The target is an ACB domain-containing protein from leotiomyceta.

Target sequence: MPAPQSAQFKKAVEDSRKLKQKPSDTELLDLYALFKQGTQDPPIEQTQAPGMFELKASHSVPEKAKRNAWQKIVDQGVSPQDAQTRYIKLVDELKKKYGYQG

Starting minibinder sequence: SYEEEFEKAFSVILWSADFSAMMSDEDIYNEEGIEEAKEIIKSMKVVKNEEDFEKLLDKFIEKMKEVYGEEEDYLDEELIRELLKEVFEKKKQ

This is the structural model for those sequences.
Amino acid sequence: MPAPQSAQFKKAVEDSRKLKQKPSDTELLDLYALFKQGTQDPPIEQTQAPGMFELKASHSVPEKAKRNAWQKIVDQGVSPQDAQTRYIKLVDELKKKYGYQG
Amino acid sequence: SYEEEFEKAFSVILWSADFSAMMSDEDIYNEEGIEEAKEIIKSMKVVKNEEDFEKLLDKFIEKMKEVYGEEEDYLDEELIRELLKEVFEKKKQ
């Protein structure tokens, strides 16, 4: 069952697409993990790990890296609410670091 | 240089589109389409007048829609136009 999304979180999701510079792979993985944990659509327990045929990532981060980043915050006990709060905070930091189109 | 600024803008545009697709658990695999879009960016580096630049900008956006899918909301057309126009305007000054 998807987690309720705060208005601040929804705004942060919109803003994260509008940065003026490309974030690092680590920052992208953090955004991904927090987004997946914050939305629970679906929760990680209802997903399958990437298969061999899904290992292509020409200009995006690999599927395995995305899964590992998400699993890590799940293992740390990050709740959906905490994930949304952390996502908002990270996006605010990235907007200051990289500039924002909006 | 403005030539580097065009390459930087292209990198940001690709990142934004790929990130939006990634949030929907979709990976875009179209190396040929991306290379075609890159060639349009190269053409932008050499055009001198605004009318020709606007034609290339429209062509670039149409190519990106072909790559990422017209039904999907992975492309931020406002972001694309602003980033590339900023670089072009610097060139004119």
């Amino acid at each position: 069952m998807p987690a309720p999304q705060s208005a601040q979180f929804k705004k942060a999701v919109e803003d994260s697409r509008k940065l003026k510079q490309k974030p690092s792979d680590t920052e992208l993985l953090d955004l991904y993990a927090l987004f997946k944990q914050g939305t629970q659509d679906p929760p990680i327990e209802q997903t399958q790990a990437p298969g061999m045929f899904e290992l292509k990532a020409s200009h995006s981060v690999p599927e395995k890296a995305k899964r590992n980043a998400w699993q890590k915050i799940v293992d740390q006990g990050v709740s959906p609410q905490d994930a949304q709060t952390r996502y908002i905070k990270l996006v605010d930091e990235l907007k200051k670091k990289y500039g924002y189109q909006g | 240089s403005y030539e580097e600024e065009f390459e930087k803008a292209f990198s940001v545009i690709l990142w934004s589109a790929d990130f939006s697709a990634m949030m929907s658990d979709e990976d875009i695999y179209n190396e040929e389409g991306i290379e075609e879009a890159k060639e349009i960016i190269k053409s932008m580096k050499v055009v001198k007048n605004e009318e020709d630049f606007e034609k290339l900008l429209d062509k670039f956006i149409e190519k990106m829609k072909e790559v990422y899918g017209e039904e999907e909301d992975y492309l931020d057309e406002e972001l694309i136009r602003e980033l590339l126009k900023e670089v072009f305007e610097k060139k004119k000054q």

Binding was never measured: every structure and outcome here is a computed prediction.

Problem: What happens when p.Asp18Tyr and p.Phe19His are made in helix 1 of the starting binder, the first baseline?

Solution: Predicted affinity decreases sharply. In the baseline, binder Asp18 hydrogen-bonds to target His59, and binder Phe19 rests against target Ser16, Leu28 and Leu31. The variant cannot be placed reliably. A polar histidine probably suits those leucines poorly, though either change could be responsible.

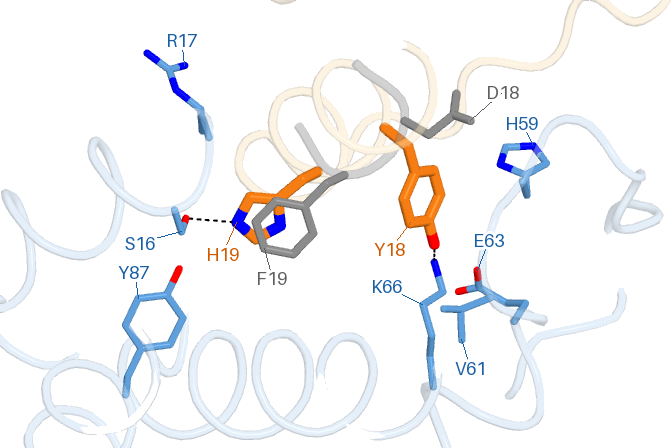
The changes p.Phe19His and p.Asp18Tyr, with old side chains in gray, new ones in orange and target residues, including Ser16, Arg17 and His59, in blue. In every panel, a dashed line is a polar contact in that particular model; the text counts only contacts that most of the models share.

Problem: How does the binder fare with p.Asp18Leu, p.Met22Asp, p.Asp76Gln and p.Glu86Arg?

Solution: It is far less likely to bind, by the model, and has no dependable pose. Binder Met22, in helix 1, normally lies against target Tyr32 and Lys66, while binder Asp76 and Glu86 only graze the surface. Putting a charge against the aromatic ring may be costly, as may losing the hydrogen bond to target His59.

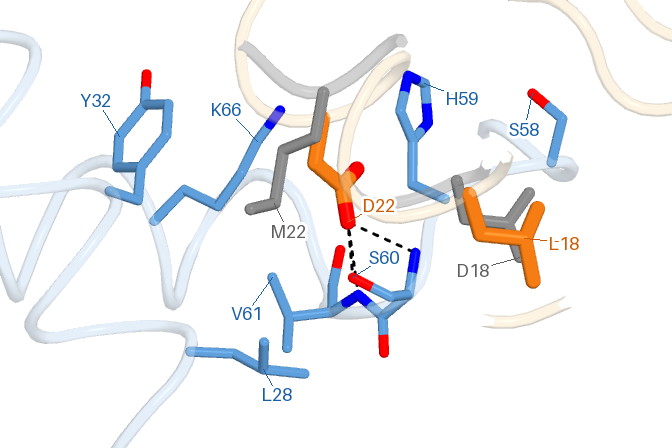
The changes p.Met22Asp and p.Asp18Leu, with target Tyr32, His59 and Lys66.

Problem: What do p.Glu31Leu and p.Ile34Tyr do in binder helix 2?

Solution: They bring a predicted loss. The original residues merely brush target Ser58 and His59, respectively, yet the variant's placement becomes uncertain. Such light contacts do not explain the result.

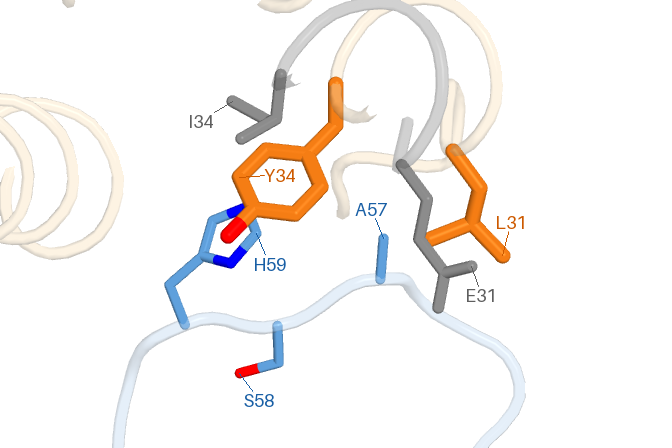
The changes p.Glu31Leu and p.Ile34Tyr, with target Ala57, Ser58 and His59.

Problem: What follows from p.Asp18Ser and p.Phe19His, together with p.Tyr74Trp in a binder loop?

Solution: The set is computed to be strongly unfavorable, and no convincing complex forms. Binder Tyr74 hardly reaches target Arg17 in the baseline, so suspicion falls on helix 1. As in the first round, the effects at binder positions 18 and 19 cannot be separated.

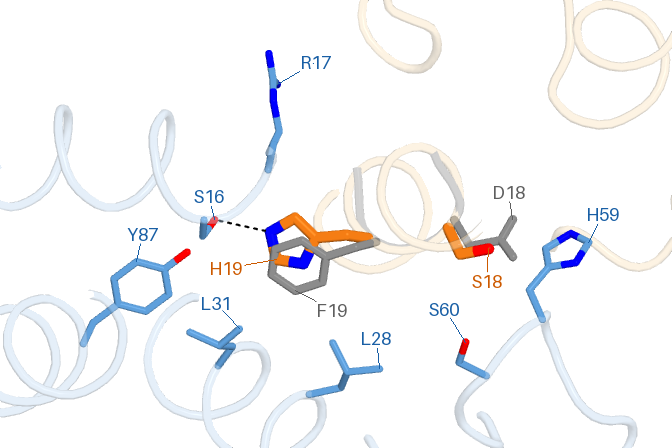
The changes p.Phe19His and p.Asp18Ser, with target Leu28, Leu31 and His59.

Problem: What does reversing a charge in binder helix 4 with p.Glu82Lys do?

Solution: Predicted affinity increases, and this design becomes the baseline. Binder Glu82 hydrogen-bonds to target Gln101, whereas the lysine has no lasting partner. Elsewhere, binder Trp15 gains contact with target Gln21 and binder Met23 with target Tyr32, while binder Asp18 and Tyr68 let go of target His59. Helix 1 may be better seated, but the local contacts do not account for the gain.

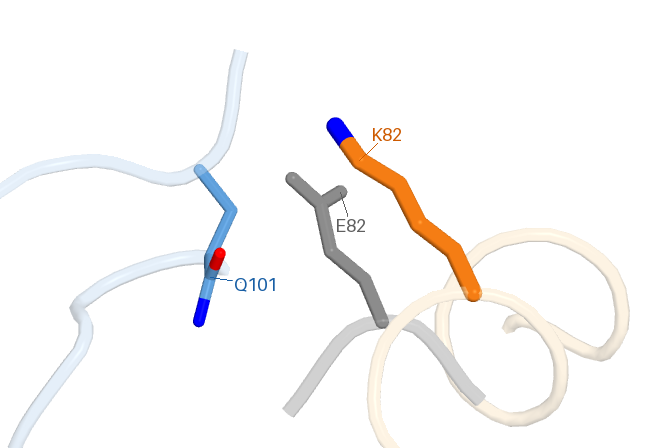
The change p.Glu82Lys, with target Gln101.

Problem: How does an aromatic ring, introduced by p.Met22Tyr, affect the binder?

Solution: Predicted affinity is essentially unchanged, so the baseline stays. The tyrosine keeps methionine's contacts with target Tyr32 and Lys66, reaches target Leu28, and hydrogen-bonds through its backbone to that lysine. Losses elsewhere, including binder Met23's contact with target Tyr87, may offset these additions.

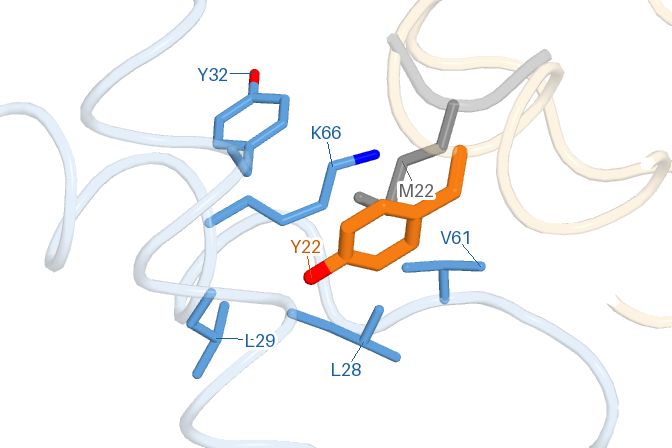
The change p.Met22Tyr, with target Leu28, Tyr32 and Lys66.

Problem: What about a tyrosine earlier in binder helix 1, through p.Val12Tyr?

Solution: This change is computed to be unfavorable. The valine skims target Leu19, Lys20 and Gln21, while the tyrosine presses against target Lys20 and Gln101. The contacts offer no clear cause, but they show that touching more of the target need not help.

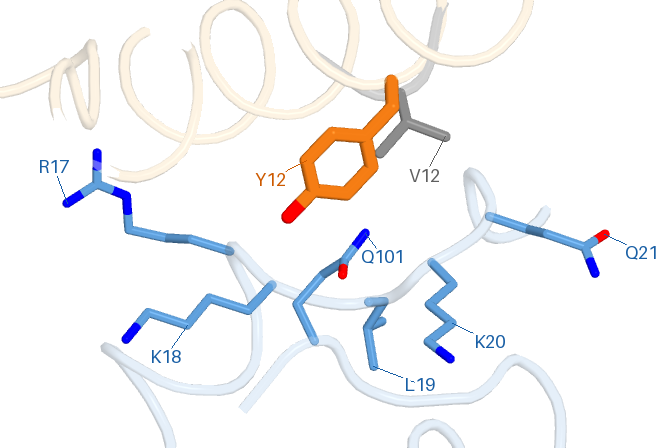
The change p.Val12Tyr, with target Lys20, Gln21 and Gln101.

Problem: What comes of exchanging one hydrophobic residue for another in binder helix 1 with p.Met23Ile?

Solution: The result is a large predicted loss. The methionine lies among target Tyr32, Phe35 and Tyr87, and isoleucine retains only Phe35. Binder Trp15 and Phe19 also lose touch with target Gln21 and Ser16, respectively. A long, flexible side chain apparently fits this aromatic cluster in a way that a shorter, branched one cannot.

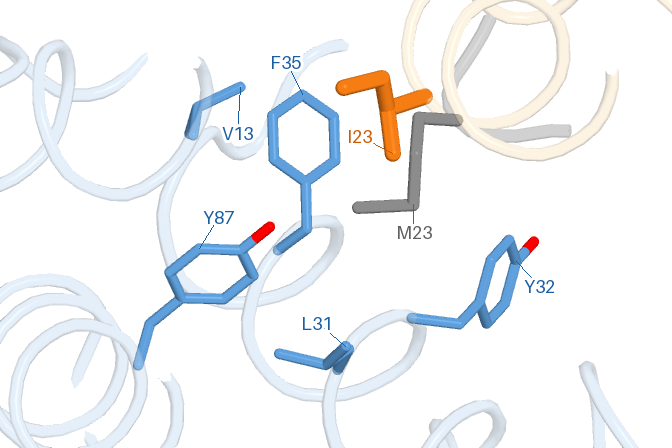
The change p.Met23Ile, with target Tyr32, Phe35 and Tyr87.

Problem: How does the binder respond to p.Ser20Glu, p.Asp25Val, p.Leu75Gln and p.Leu79His?

Solution: Predicted affinity decreases greatly, and the pose is unresolved. In the baseline, binder loop residue Asp25 hydrogen-bonds to target Tyr32 and forms a salt bridge with target Lys36. Valine's side chain can do neither. Binder Ser20's hydrogen bond to target Arg17 and binder Leu79's contact with target Gln101 are also at stake.

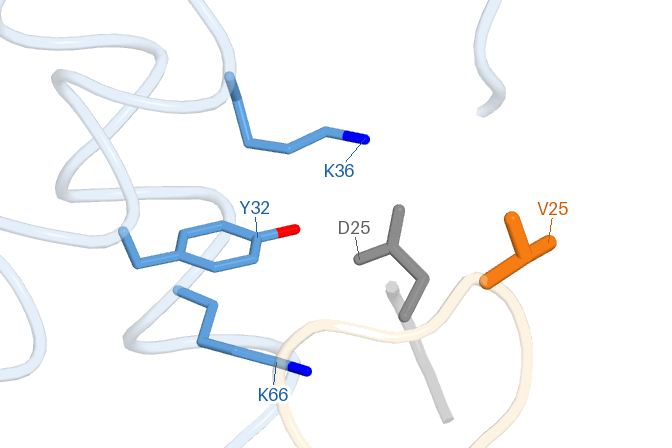
The change p.Asp25Val, overlaid on the earlier design's pose, with target Tyr32, Lys36 and Lys66.

Problem: What is the effect of p.Ser20Gly, p.Asp25Ser and p.Asp73Pro?

Solution: By the model, this design is much less likely to bind, with no trustworthy placement. Binder loop residue Asp73 normally holds target Arg17 through a salt bridge and a backbone hydrogen bond. Removing both aspartates plausibly deprives target Arg17 and Lys36 of charge partners, and glycine may also loosen helix 1.

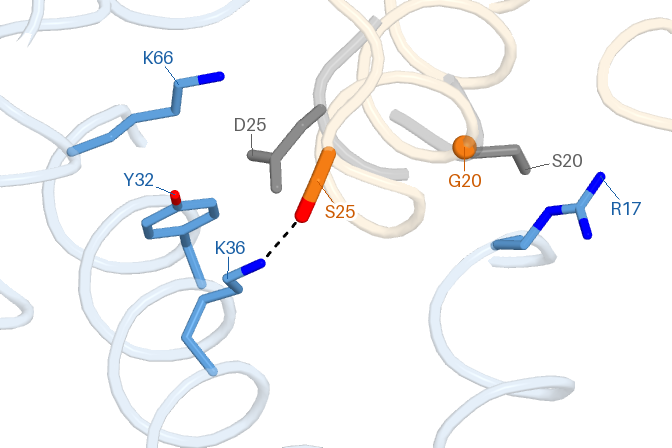
The changes p.Asp25Ser and p.Ser20Gly, with target Arg17, Tyr32 and Lys36.

Problem: Where do p.Trp15Tyr, p.Ser16Val, p.Met22Phe and p.Leu79Lys take the binder?

Solution: Together they give a predicted loss. Binder Tyr15 hydrogen-bonds to the backbone of target Ser16 and Leu19, and binder Phe22 adds contact with target Leu28 and Val61. However, binder Val16 lacks serine's hydrogen bond to the backbone of target Arg17, and binder Lys79 scarcely meets target Gln101. These losses may outweigh the additions.

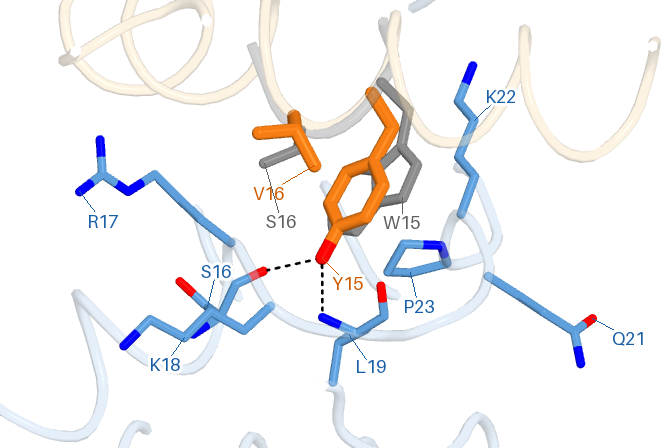
The changes p.Trp15Tyr and p.Ser16Val, with target Ser16, Arg17 and Leu19.

Problem: What results from combining p.Ser16Arg, p.Ser20Glu, p.Asp25Leu and p.Leu75Ser?

Solution: The combination is computed to be highly unfavorable and yields no reliable complex. It replaces the binder serines that hydrogen-bond to target Arg17, along with the aspartate paired with target Lys36. Lost polar pairing is a likely cause, though no change is tested alone.

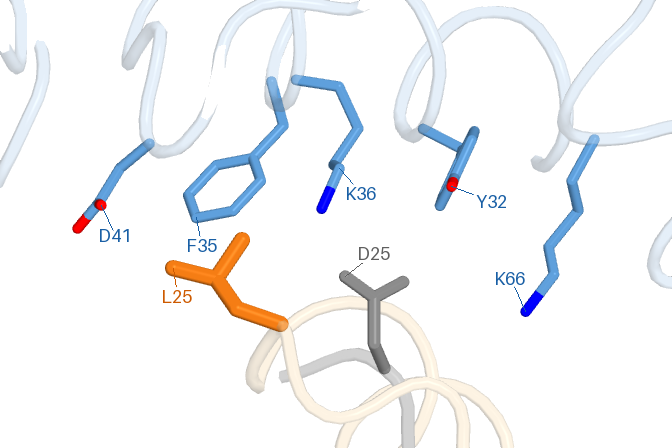
The change p.Asp25Leu, with target Tyr32, Lys36 and Lys66.

Problem: What if p.Trp15Thr removes an aromatic side chain from binder helix 1 while p.Leu79Tyr adds one to helix 4?

Solution: The design is more likely to bind, by the model, and both changes enter the baseline. Tryptophan spans target Leu19, Gln21, Lys22 and Pro23, of which threonine keeps only Lys22. Binder Tyr79, however, retains target Gln101, reaches target Lys18 and hydrogen-bonds to the backbone of target Leu19, which a leucine side chain cannot do. Binder Asp76 also gains a salt bridge with target Lys18. This new hold on the target's loop may compensate for the smaller residue.

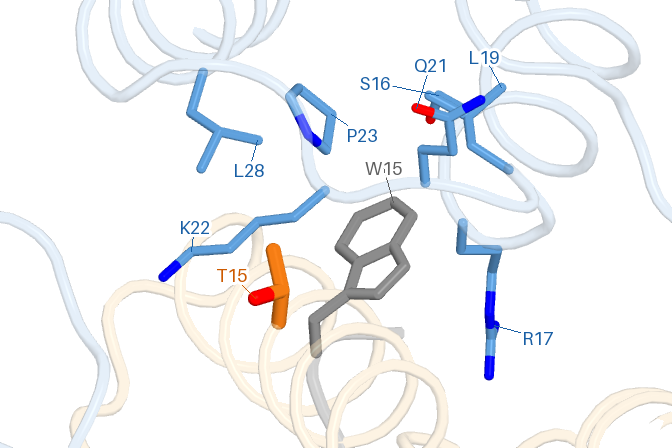
The change p.Trp15Thr, with target Leu19, Gln21, Lys22 and Pro23.

Problem: How do p.Val12Tyr and p.Asp18His affect this baseline?

Solution: Predicted affinity decreases steeply, leaving the pose in doubt. In the baseline, binder Val12 now nestles against target Lys20, Gln21 and Lys22, and binder Asp18 against target His59. The tyrosine was unfavorable alone and may be too bulky here, but the histidine could contribute too.

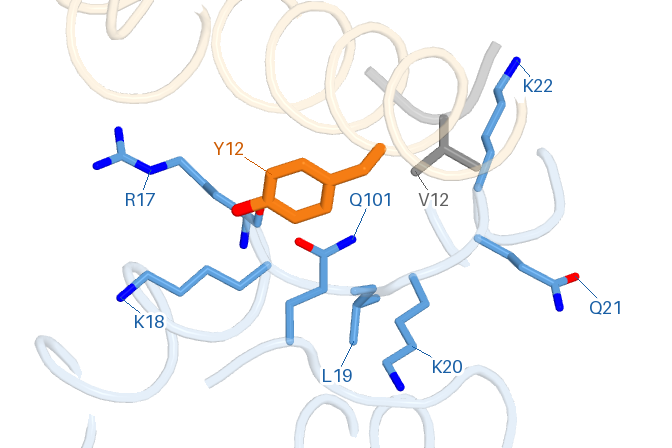
The change p.Val12Tyr, with target Lys20, Gln21 and Lys22.

Problem: What happens with p.Leu14Gly in binder helix 1 and p.Tyr29Ile in the following loop?

Solution: This round gives a large predicted loss and no settled pose. Binder Tyr29 leans on target Lys56 and Ala57 in the baseline, while binder Leu14 has no persistent target contact. Losing the ring may matter, or glycine may destabilize the main binding helix.

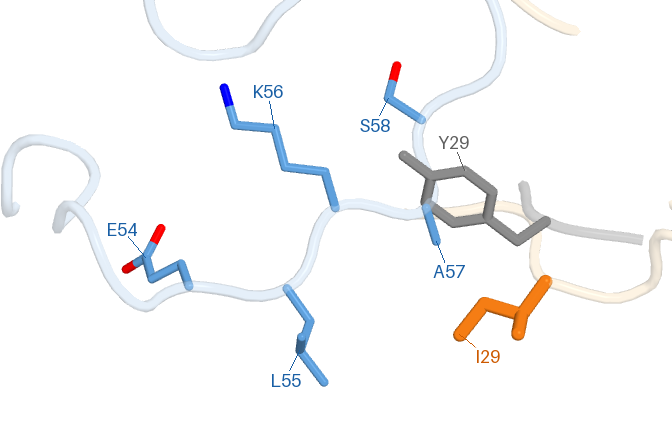
The change p.Tyr29Ile, with target Leu55, Lys56 and Ala57.

Problem: How does the binder fare with p.Thr15Trp, p.Asp27Val and p.Glu86Asp?

Solution: The set is computed to be favorable and is carried forward. The restored tryptophan covers target Arg17, Leu19, Lys22, Pro23 and Leu28, and binder Met23 regains target Tyr32. Replacing binder loop residue Asp27 gives up a salt bridge with target Lys66 but removes a like charge beside target Glu63. Shortening binder Glu86 costs its salt bridge with target Lys20. Broader packing and less repulsion may together repay those costs.

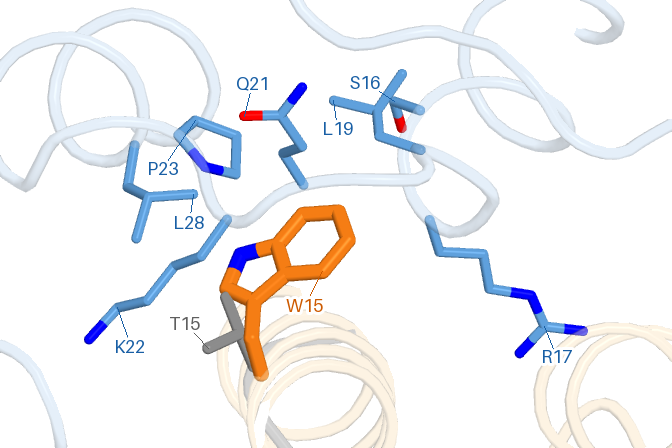
The change p.Thr15Trp, with target Arg17, Leu19, Lys22, Pro23 and Leu28.

Problem: What do p.Trp15Ser, p.Met22Ile, p.Asp73Glu and p.Tyr79Gln do together?

Solution: The model finds this design far less likely to bind and cannot position it with confidence. The aromatic side chains that hold the target loop around Leu19 disappear, and partners of target Tyr32 and Arg17 change shape. The damage is probably shared among the changes.

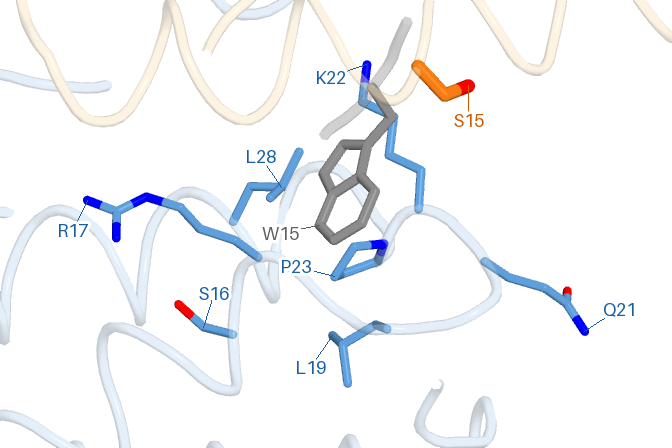
The change p.Trp15Ser, with target Leu19, Lys22, Pro23 and Leu28.

Problem: What is the effect of removing a binder hydroxyl group with p.Ser16Ala?

Solution: Predicted affinity decreases. Alanine cannot keep serine's hydrogen bond to the backbone of target Arg17. Neighboring contacts shift too: binder Trp15 gains target Leu31, while binder Phe19 loses target Arg17 and Leu28. Because the change comes alone, it suggests that this small polar group helps align helix 1.

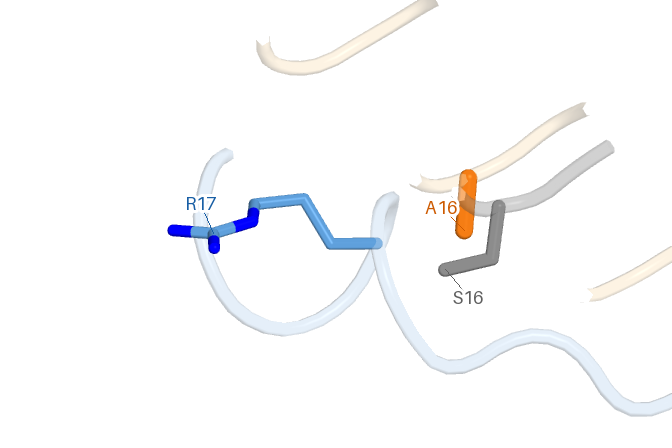
The change p.Ser16Ala, with target Arg17.

Problem: What follows from p.Tyr29Val, p.Lys59Glu, p.Lys82Asn and p.Leu83Val?

Solution: They bring a predicted gain and join the baseline. In binder helix 4, Val83 meets target Gln101, whereas leucine only brushed target Lys20, and Asn82 keeps a contact with that glutamine that lysine had by now acquired. Binder Val29 just reaches target Lys56, and binder position 59, in helix 3, has no stable target contact before or after. Binder Leu14 and Asp18 settle against target His59, and binder Val27 against target Leu55. A closer fit at the edges may explain the gain, but no single change can be credited.

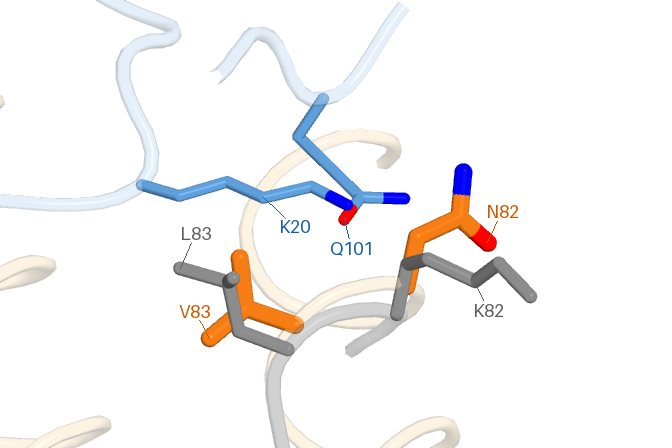
The changes p.Leu83Val and p.Lys82Asn, with target Lys20 and Gln101.

That baseline is the best design overall. By the model, it is far more likely to bind than the starting binder, and its interface is predicted with confidence.

Final sequence: SYEEEFEKAFSVILWSADFSAMMSDEVIVNEEGIEEAKEIIKSMKVVKNEEDFEKLLDEFIEKMKEVYGEEEDYLDEEYIRNVLKDVFEKKKQ

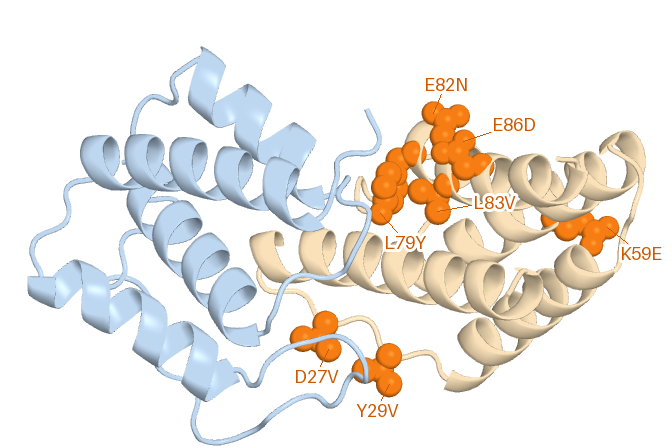
The whole final complex, with the target in pale blue, the binder in pale orange and side chains that differ from the start as orange spheres.

The predictions favor a binder whose first helix presents well-fitted hydrophobic side chains. Binder position 23 prefers flexible methionine to isoleucine against target Tyr32, Phe35 and Tyr87. Binder Phe19 covers target Leu28 and Leu31, and binder position 22 accepts methionine or tyrosine. The target loop from Lys18 to Pro23 is held by binder Val12, Trp15 and Tyr79, although threonine in place of the tryptophan is tolerated alongside that tyrosine. Binder Asn82 and Val83 extend the interface to target Gln101.

Around this core, the predictions favor polar partners for a positively charged surface: binder Ser16 for the backbone of target Arg17, binder Asp25 for target Tyr32, Lys36 and Lys66, and binder Asp73 and Asp76 for the patch formed by target Arg17 and Lys18.

The clearest things to avoid in the binder, each a predicted loss on its own, are isoleucine at 23, tyrosine at 12 and alanine at 16. Replacing binder Asp18, Phe19, Ser20, Asp25 or Asp73 always accompanies a large predicted loss, though only in combination with other changes, so keeping them is a sensible but less certain rule.